# Mutating a minibinder against a stress-response A/B barrel protein

The target was the stress-response A/B barrel domain-containing protein from Cytophagales.

Target sequence: MDRRSFVKNASVAAAGAGVMPEAREKLTFVHHVFFWLKNPDNKADYDQMLNALKTLGKLSVIQHAHIGKPVVTEFDKSVTDGTYSFSVMLVFASAKDEQTYLVHPEHKAFIDKNNHLWSKVVVYDSTQI

Starting minibinder: GGLSGLSKEEKIEILAEKVEAGEITLKEFLKEVADVLDPSSSSKELKEEYIEEILAAKTPEEKEEIFEDMVYVLAYYSDDPEEVIALFRRVLAQ

Structure prediction before any mutation:
């Protein structure tokens, strides 16, 4: 398969899709990203990042988006890493769709406009077994 | 390695200087940059495909476009993808 043709076709399909399918019972490919803000108590920075994540999460290539904040409970405190600012879990139908997302103009614009807001990013990609 | 403590951008600038000095080829530069961006062996075929497409592209502008896609696919940056892309643009201006 020609990589350029594949990427171009996926970009066009993503631009044209307005409605996400219903959530699948099992996750196929999960792109799970944790962001640490440079200034997590700065409301303007926090709101800018949150609004940007909400916009990014609407891309049609994404089957599901969960944008969350840390929760640390007393019963699992010792094994919970609650130090991040945002948890972003994106579900894709395939690894191919996740690659389409990574080169999507909206994803590139998200990085370019907002990467000054965070000091650390950690990604856990996974596939269903 | 011998480069512990350097940021990804600092490592890539050293590689750019080596290409500019004629010490490594553009292909060697691309292989090393891809490994800096993603050290894992699981992406080897993906890296090779990007590198071959960059080398086959006919214009510096086309090469840069494919390189940009590679950076965003391979890198989980907290820093500056535009700096990495600018270093490649500098290499192509040779």
């Amino acid at each position: 398969m020609d990589r350029r043709s594949f990427v171009k076709n996926a970009s066009v399909a993503a631009a044209g899709a307005g409605v996400m399918p219903e959530a699948r019972e099992k996750l196929t490919f999960v792109h799970h990203v944790f962001f640490w803000l440079k200034n997590p108590d700065n409301k303007a920075d926090y709101d800018q990042m949150l609004n940007a994540l909400k916009t990014l999460g609407k891309l049609s290539v994404i089957q599901h988006a969960h944008i969350g904040k840390p929760v640390v409970t007393e019963f699992d405190k010792s094994v919970t890493d609650g130090t991040y600012s945002f948890s972003v879990m994106l579900v894709f139908a395939s690894a191919k769709d996740e690659q389409t997302y990574l080169v999507h103009p909206e994803h590139k614009a998200f990085i370019d406009k907002n990467n000054h807001l965070w000091s650390k990013v950690v990604v856990y990609d996974s596939t269903q077994i | 390695g011998g480069l512990s403590g350097l940021s990804k951008e600092e490592k890539i600038e050293i590689l750019a200087e080596k290409v500019e000095a004629g010490e490594i080829t553009l292909k060697e530069f691309l292989k090393e940059v891809a490994d800096v961006l993603d050290p894992s062996s699981s992406s080897k075929e993906l890296k090779e495909e990007y590198i071959e497409e960059i080398l086959a592209a006919k214009t510096p502008e086309e090469k840069e476009e494919i390189f940009e896609d590679m950076v965003y696919v391979l890198a989980y940056y907290s820093d500056d993808p535009e700096e990495v892309i600018a270093l490649f643009r500098r290499v192509l201006a040779q």

Every structure and binding outcome described here was predicted by computer, and none was measured.

Mutant 1. Binder aspartate 69, in helix 4, was changed to serine. In the starting design, which served as the first reference, the aspartate rested against target Val103 and formed a salt bridge with target Lys108. Predicted affinity fell, and the mutant could not be placed reliably on the target. Serine is shorter and uncharged, so losing the attraction to the lysine was a likely cause.

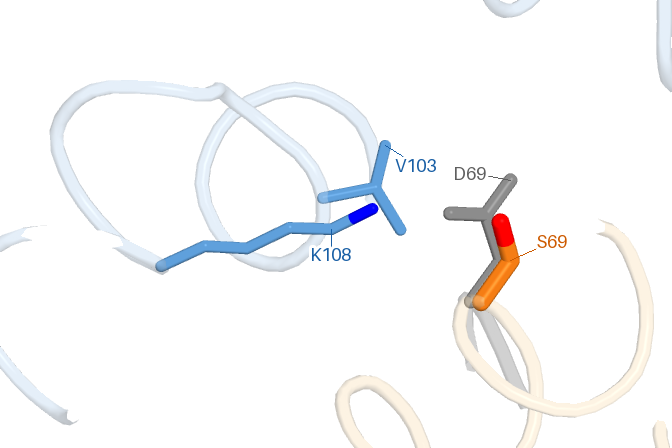
Aspartate 69 to serine, overlaid on the reference pose, with the old side chain in gray, the new one in orange and target Val103 and Lys108 in blue. Only one of the repeated predictions is pictured each time, with dashes for its possible hydrogen bonds; some don't hold up in repeat predictions, and the text doesn't count them.

Mutant 2. Serine 78, a binder loop residue that only grazed target Asn115, was mutated to tryptophan. This was predicted to be harmful. No dependable binding arrangement emerged, so the reason was uncertain, though the loop may have had trouble accommodating such a large ring.

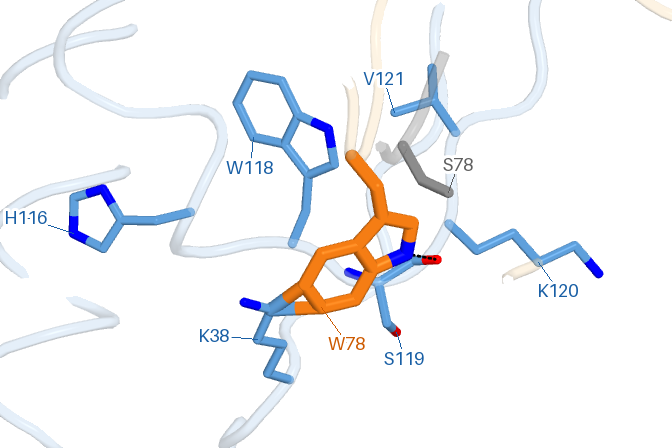
Serine 78 to tryptophan, shown with target residues including His116, Trp118 and Val121.

Mutant 3. In binder helix 3, the mutation was glutamate 53 to tryptophan. The glutamate had no consistent contact with the target. Predicted affinity fell, and the binder's placement became uncertain. The original contacts did not explain this result.

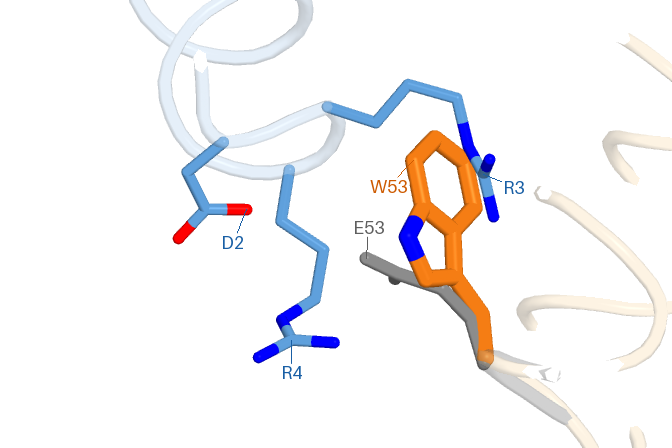
Glutamate 53 to tryptophan, overlaid on the reference pose, with target Asp2, Arg3 and Arg4.

Mutant 4. Binder aspartate 69, the partner of target Val103 and Lys108, was changed to tyrosine. The mutation was predicted to be harmful, and the starting design remained the reference. The modelled complex was too uncertain to show what the ring touched. Tyrosine offers more surface than serine but likewise lacks a negative charge, which again pointed to the lost salt bridge.

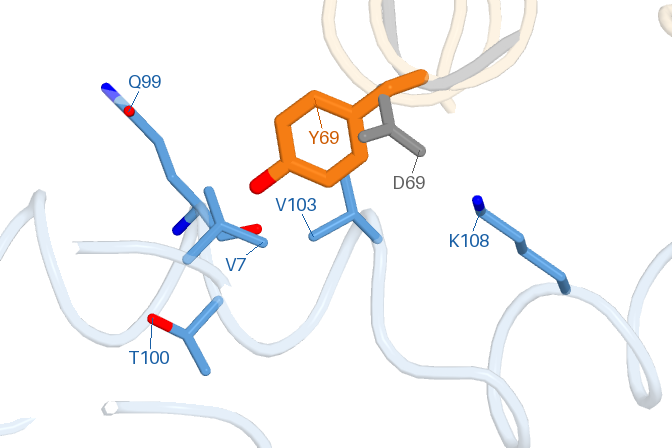
Aspartate 69 to tyrosine, overlaid on the reference pose, with target residues including Gln99, Val103 and Lys108.

Mutant 5. Glutamate 82, in binder helix 5, was mutated to lysine. The glutamate lay close to target Asp112, which is also negatively charged. Predicted affinity rose, and this mutant became the reference. The binder shifted on the target, with Lys82 lying against Asp112 and forming a salt bridge to it. Replacing a repulsion with an attraction probably accounted for the gain.

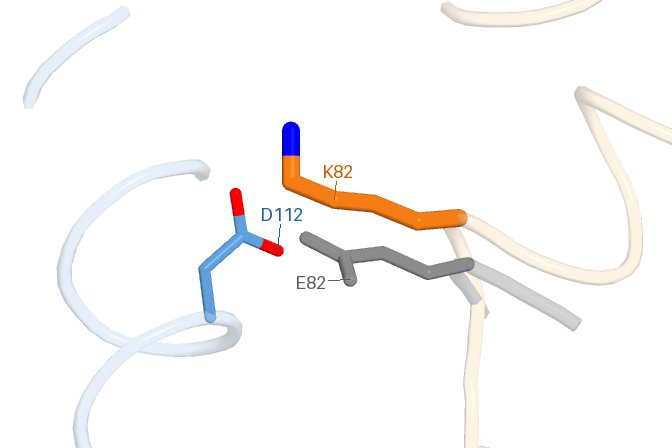
Glutamate 82 to lysine, shown with target Asp112.

Mutant 6. With Lys82 now in the binder, aspartate 69 was again changed to tyrosine, replacing the side chain that touched target Val103 and paired with Lys108. Predicted affinity fell sharply, and no trustworthy arrangement of the two proteins was found. The new charge pair at position 82 apparently could not stand in for the one at position 69.

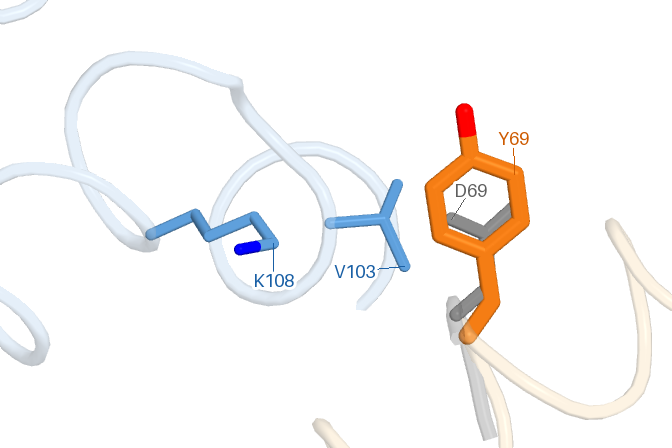
Aspartate 69 to tyrosine, shown with target Val103 and Lys108.

Mutant 7. Binder tyrosine 77 was mutated to phenylalanine. From its loop, the tyrosine nestled into a hydrophobic patch formed by target Val33, Phe35, Ile111, Trp118, Val121 and Val123. The mutation was predicted to be harmless but brought no gain, so it was not kept. In a shifted pose, phenylalanine retained most of the patch, left Phe35, reached target His31 and His107, and made a backbone hydrogen bond with Trp118. The tyrosine hydroxyl therefore seemed dispensable in this reference.

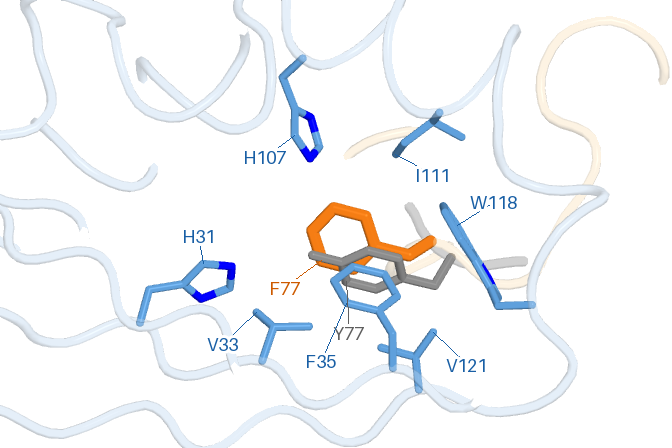
Tyrosine 77 to phenylalanine, shown with target residues including His31, Val33, His107 and Trp118.

Mutant 8. Tyrosine 50, in binder helix 3, was changed to phenylalanine. The original ring made only glancing contact with target Val103. Predicted affinity stayed about level, and the reference was unchanged. Phenylalanine had no persistent contact with the target, which suggested that the light touch on Val103 had contributed little.

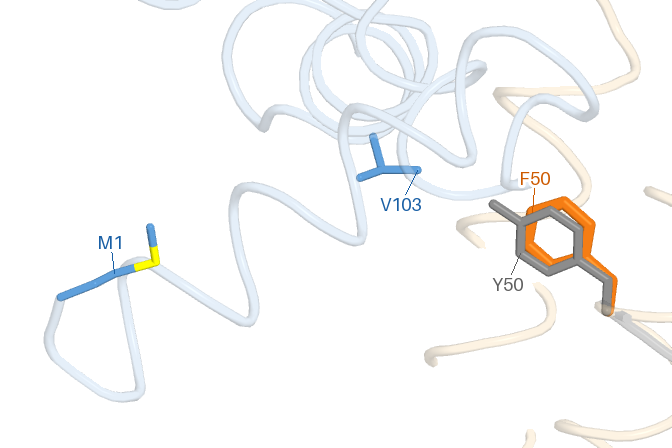
Tyrosine 50 to phenylalanine, shown with target Met1 and Val103.

Mutant 9. Binder tyrosine 77, seated in the target's hydrophobic patch, was mutated to leucine. There was little change in predicted affinity, and tyrosine stayed. The binder repositioned, and leucine touched target Phe35, Ile111, Trp118 and Val121 but no longer Val33 or Val123. Together with the phenylalanine result, this implied that hydrophobic character mattered more here than an aromatic ring.

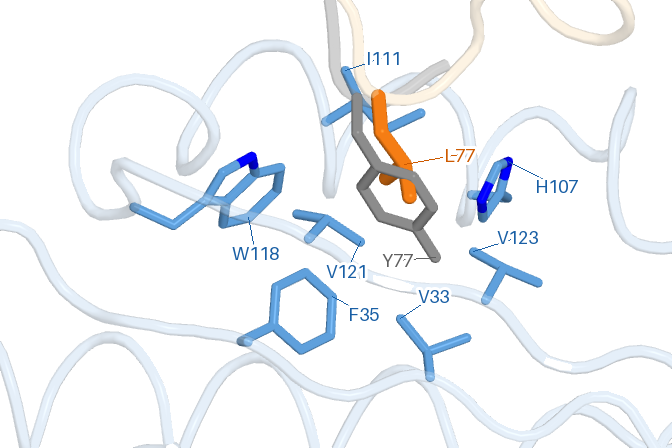
Tyrosine 77 to leucine, shown with target residues including Phe35, Ile111, Trp118 and Val121.

Mutant 10. In binder helix 4, tyrosine 72 was changed to lysine. The tyrosine lay against target Lys108 and Ile111 and formed a hydrogen bond with Asp112. This mutation was predicted to be very harmful, leaving the binder without a well-defined position. Although lysine could in principle pair with Asp112, it probably made a poor substitute for the ring's broad surface, and its charge may have been repelled by Lys108.

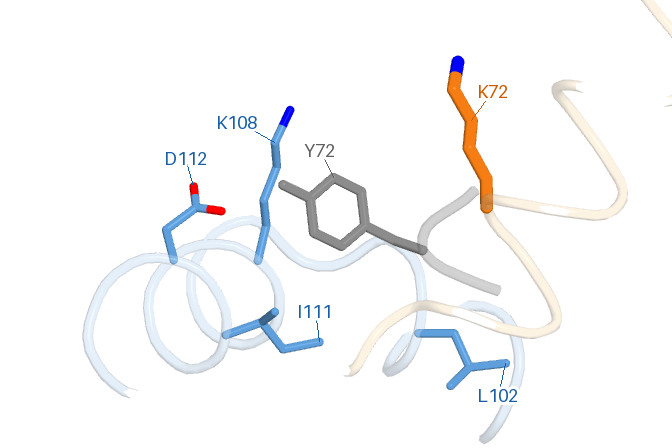
Tyrosine 72 to lysine, shown with target Leu102, Lys108, Ile111 and Asp112.

Mutant 11. Leucine 46, which sat in binder helix 3 and just brushed target Gln99, was mutated to aspartate. Predicted affinity hardly moved, and the mutation was not carried forward. Aspartate brushed Gln99 in the same way, while binder Tyr72 gained packing against target Asp112. Tolerance of such different chemistry suggested that position 46 lay at the margin of the interface.

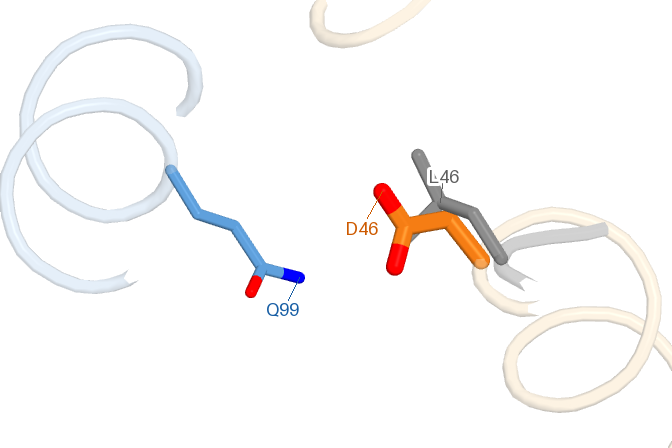
Leucine 46 to aspartate, shown with target Gln99.

Mutant 12. The next mutation was valine 73 to alanine, in binder helix 4, where the valine leaned on target Leu102. It was predicted to be harmless, without displacing the reference. Alanine still reached Leu102 as the binder shifted. Elsewhere, binder Tyr72 settled against target Asp112, and binder Glu68 lost its packing with target Lys108. The interface seemed able to adjust around the smaller side chain at little net cost.

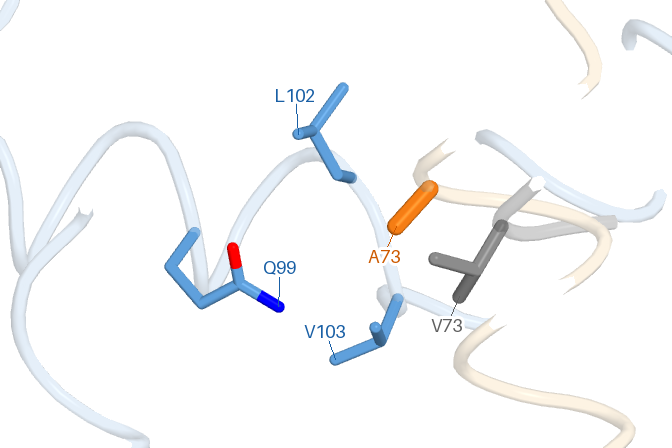
Valine 73 to alanine, shown with target Gln99, Leu102 and Val103.

Mutant 13. Binder tyrosine 76, a loop residue in contact with target Leu102, His107 and Ile111, was changed to tryptophan. Predicted affinity fell steeply. The complex could not be modelled with confidence, so the new contacts were unknown. One plausible reading was that the larger double ring crowded the space between the loop and the target.

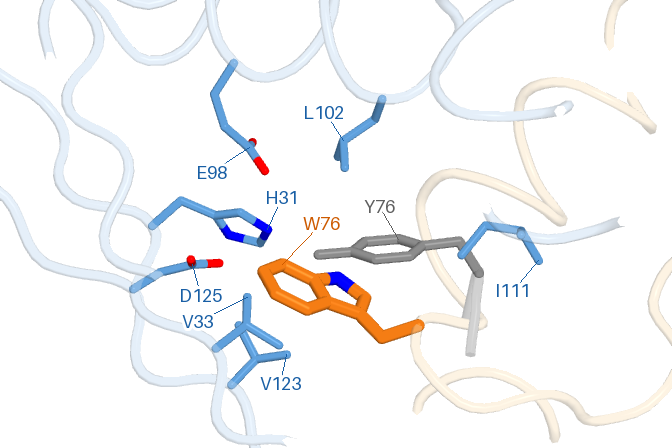
Tyrosine 76 to tryptophan, overlaid on the reference pose, with target residues including His31, Val33, Leu102 and Ile111.

Mutant 14. Glutamate 49, in binder helix 3, was mutated to lysine. The glutamate had no lasting contact with the target. Reversing its charge left predicted affinity about the same, and the reference stood. Lysine found no regular partner either. Unlike at position 82, the reversal apparently had no target charge close enough to act on.

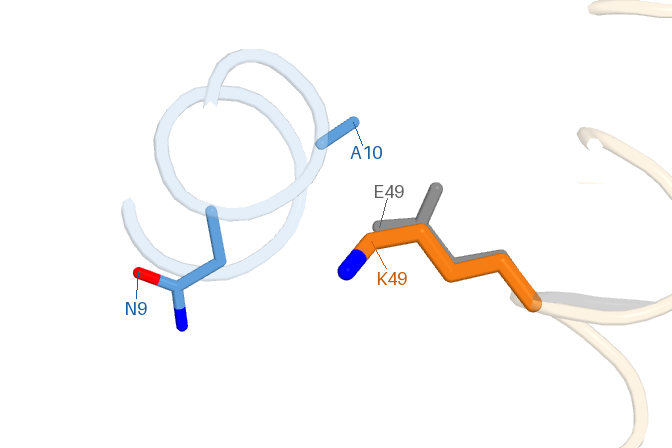
Glutamate 49 to lysine, with the reference binder overlaid on the new pose beside target Asn9 and Ala10.

Mutant 15. Binder aspartate 69 was changed to glycine, removing the side chain that met target Val103 and bridged to Lys108. The mutation was predicted to be strongly harmful, and it gave no credible bound position. Glycine can loosen a helix, but serine and tyrosine had also fared poorly here. The simplest inference covering all of them was that the site needed the aspartate's negative charge.

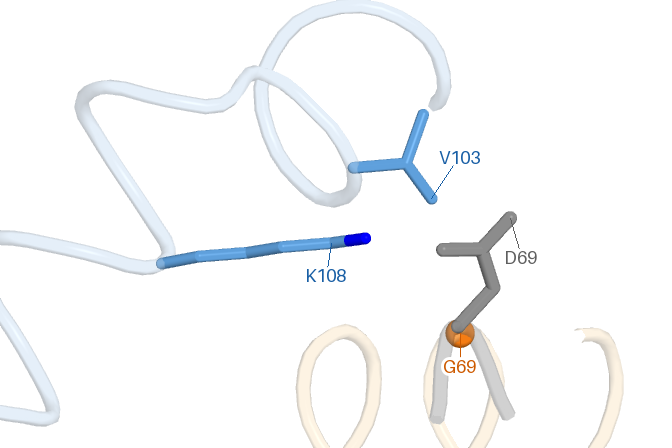
Aspartate 69 to glycine, shown with target Val103 and Lys108.

Mutant 16. Binder tyrosine 76, whose ring lay against target Leu102, His107 and Ile111, was mutated to proline. This was predicted to be helpful, and the mutant, carrying both Pro76 and Lys82, became the reference. The pose shifted, proline touched only Leu102, and the neighbouring binder Tyr77 gained contact with target His31. A compact, rigid residue may have shaped the loop so that Tyr77 sat better, which would also fit the poor result with bulky tryptophan.

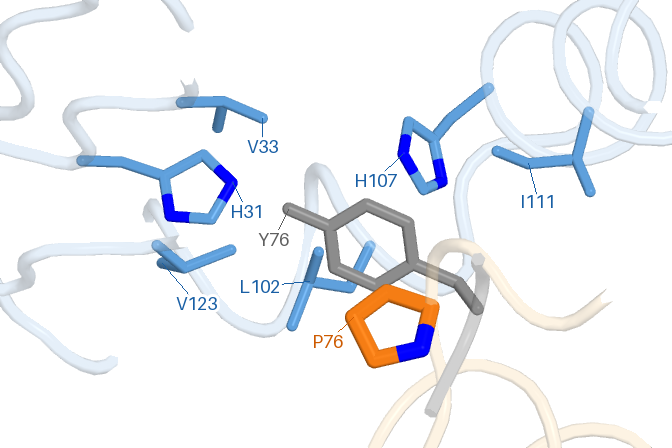
Tyrosine 76 to proline, shown with target residues including His31, Leu102, His107 and Ile111.

Mutant 17. In the same binder loop, aspartate 79 was changed to valine. The original residue made a backbone hydrogen bond with target Asn115. Predicted affinity rose, and the mutation was kept. Valine only skimmed Asn115, while binder Glu53 gained a salt bridge with target Arg4. Binder Pro76 lost its contact with target Leu102, and binder Lys82 lost its salt bridge with target Asp112. The valine's own contact did not explain the gain, which may have come from this rearrangement elsewhere.

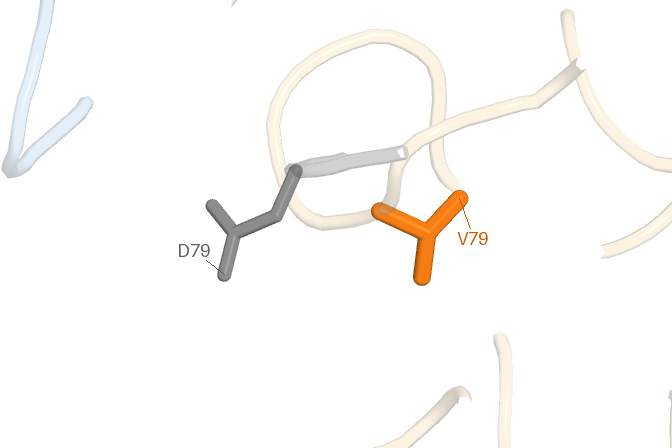
Aspartate 79 to valine, with the reference binder overlaid on the new pose and no target residue near enough to draw.

The best design overall combined glutamate 82 to lysine, tyrosine 76 to proline and aspartate 79 to valine. Its predicted affinity was far above that of the starting design, and its interface was modelled with confidence.

Final minibinder: GGLSGLSKEEKIEILAEKVEAGEITLKEFLKEVADVLDPSSSSKELKEEYIEEILAAKTPEEKEEIFEDMVYVLAPYSVDPKEVIALFRRVLAQ

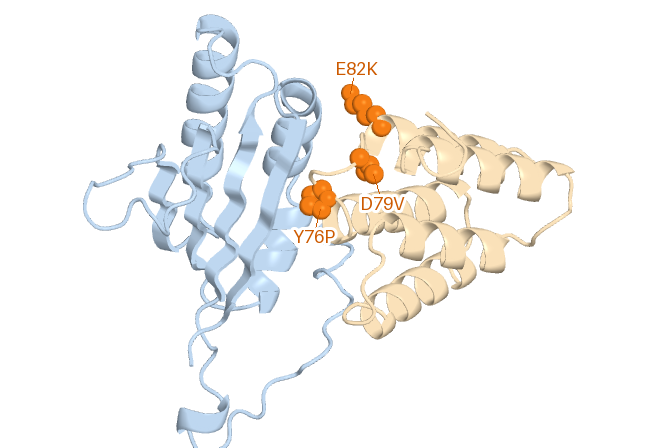
The whole final complex, with the target in pale blue, the binder in pale orange and the side chains that differ from the start as orange spheres.

The predictions favored a binder anchored through helix 4. Binder Asp69 supplied a negative charge for target Lys108, and every replacement tried was predicted to be harmful. Binder Tyr72 laid a ring against target Lys108 and Ile111 and hydrogen bonded to Asp112. Binder Glu68 also paired with Lys108, although it was never mutated.

In the binder loop, the predictions favored a compact proline at 76 and valine over aspartate at 79. Position 77 suited a sizeable hydrophobic side chain, with tyrosine, phenylalanine and leucine faring similarly when compared. In the final model, Tyr77 filled the patch around target Phe35 and Trp118 and hydrogen bonded to target His31 and His107. Lysine was preferred at binder position 82, where avoiding repulsion from target Asp112 may have mattered more than the salt bridge, which the best design lacked. Binder Glu53 and Ile66 met target Arg4, and binder Pro81 rested on target Ile111.

Binder positions 46, 49, 50 and 73 tolerated the mutations tried. The predictions argued against removing the charge at 69, replacing the ring at 72 with lysine, leaving glutamate at 82 beside target Asp112, and putting tryptophan at binder positions 53, 76 or 78.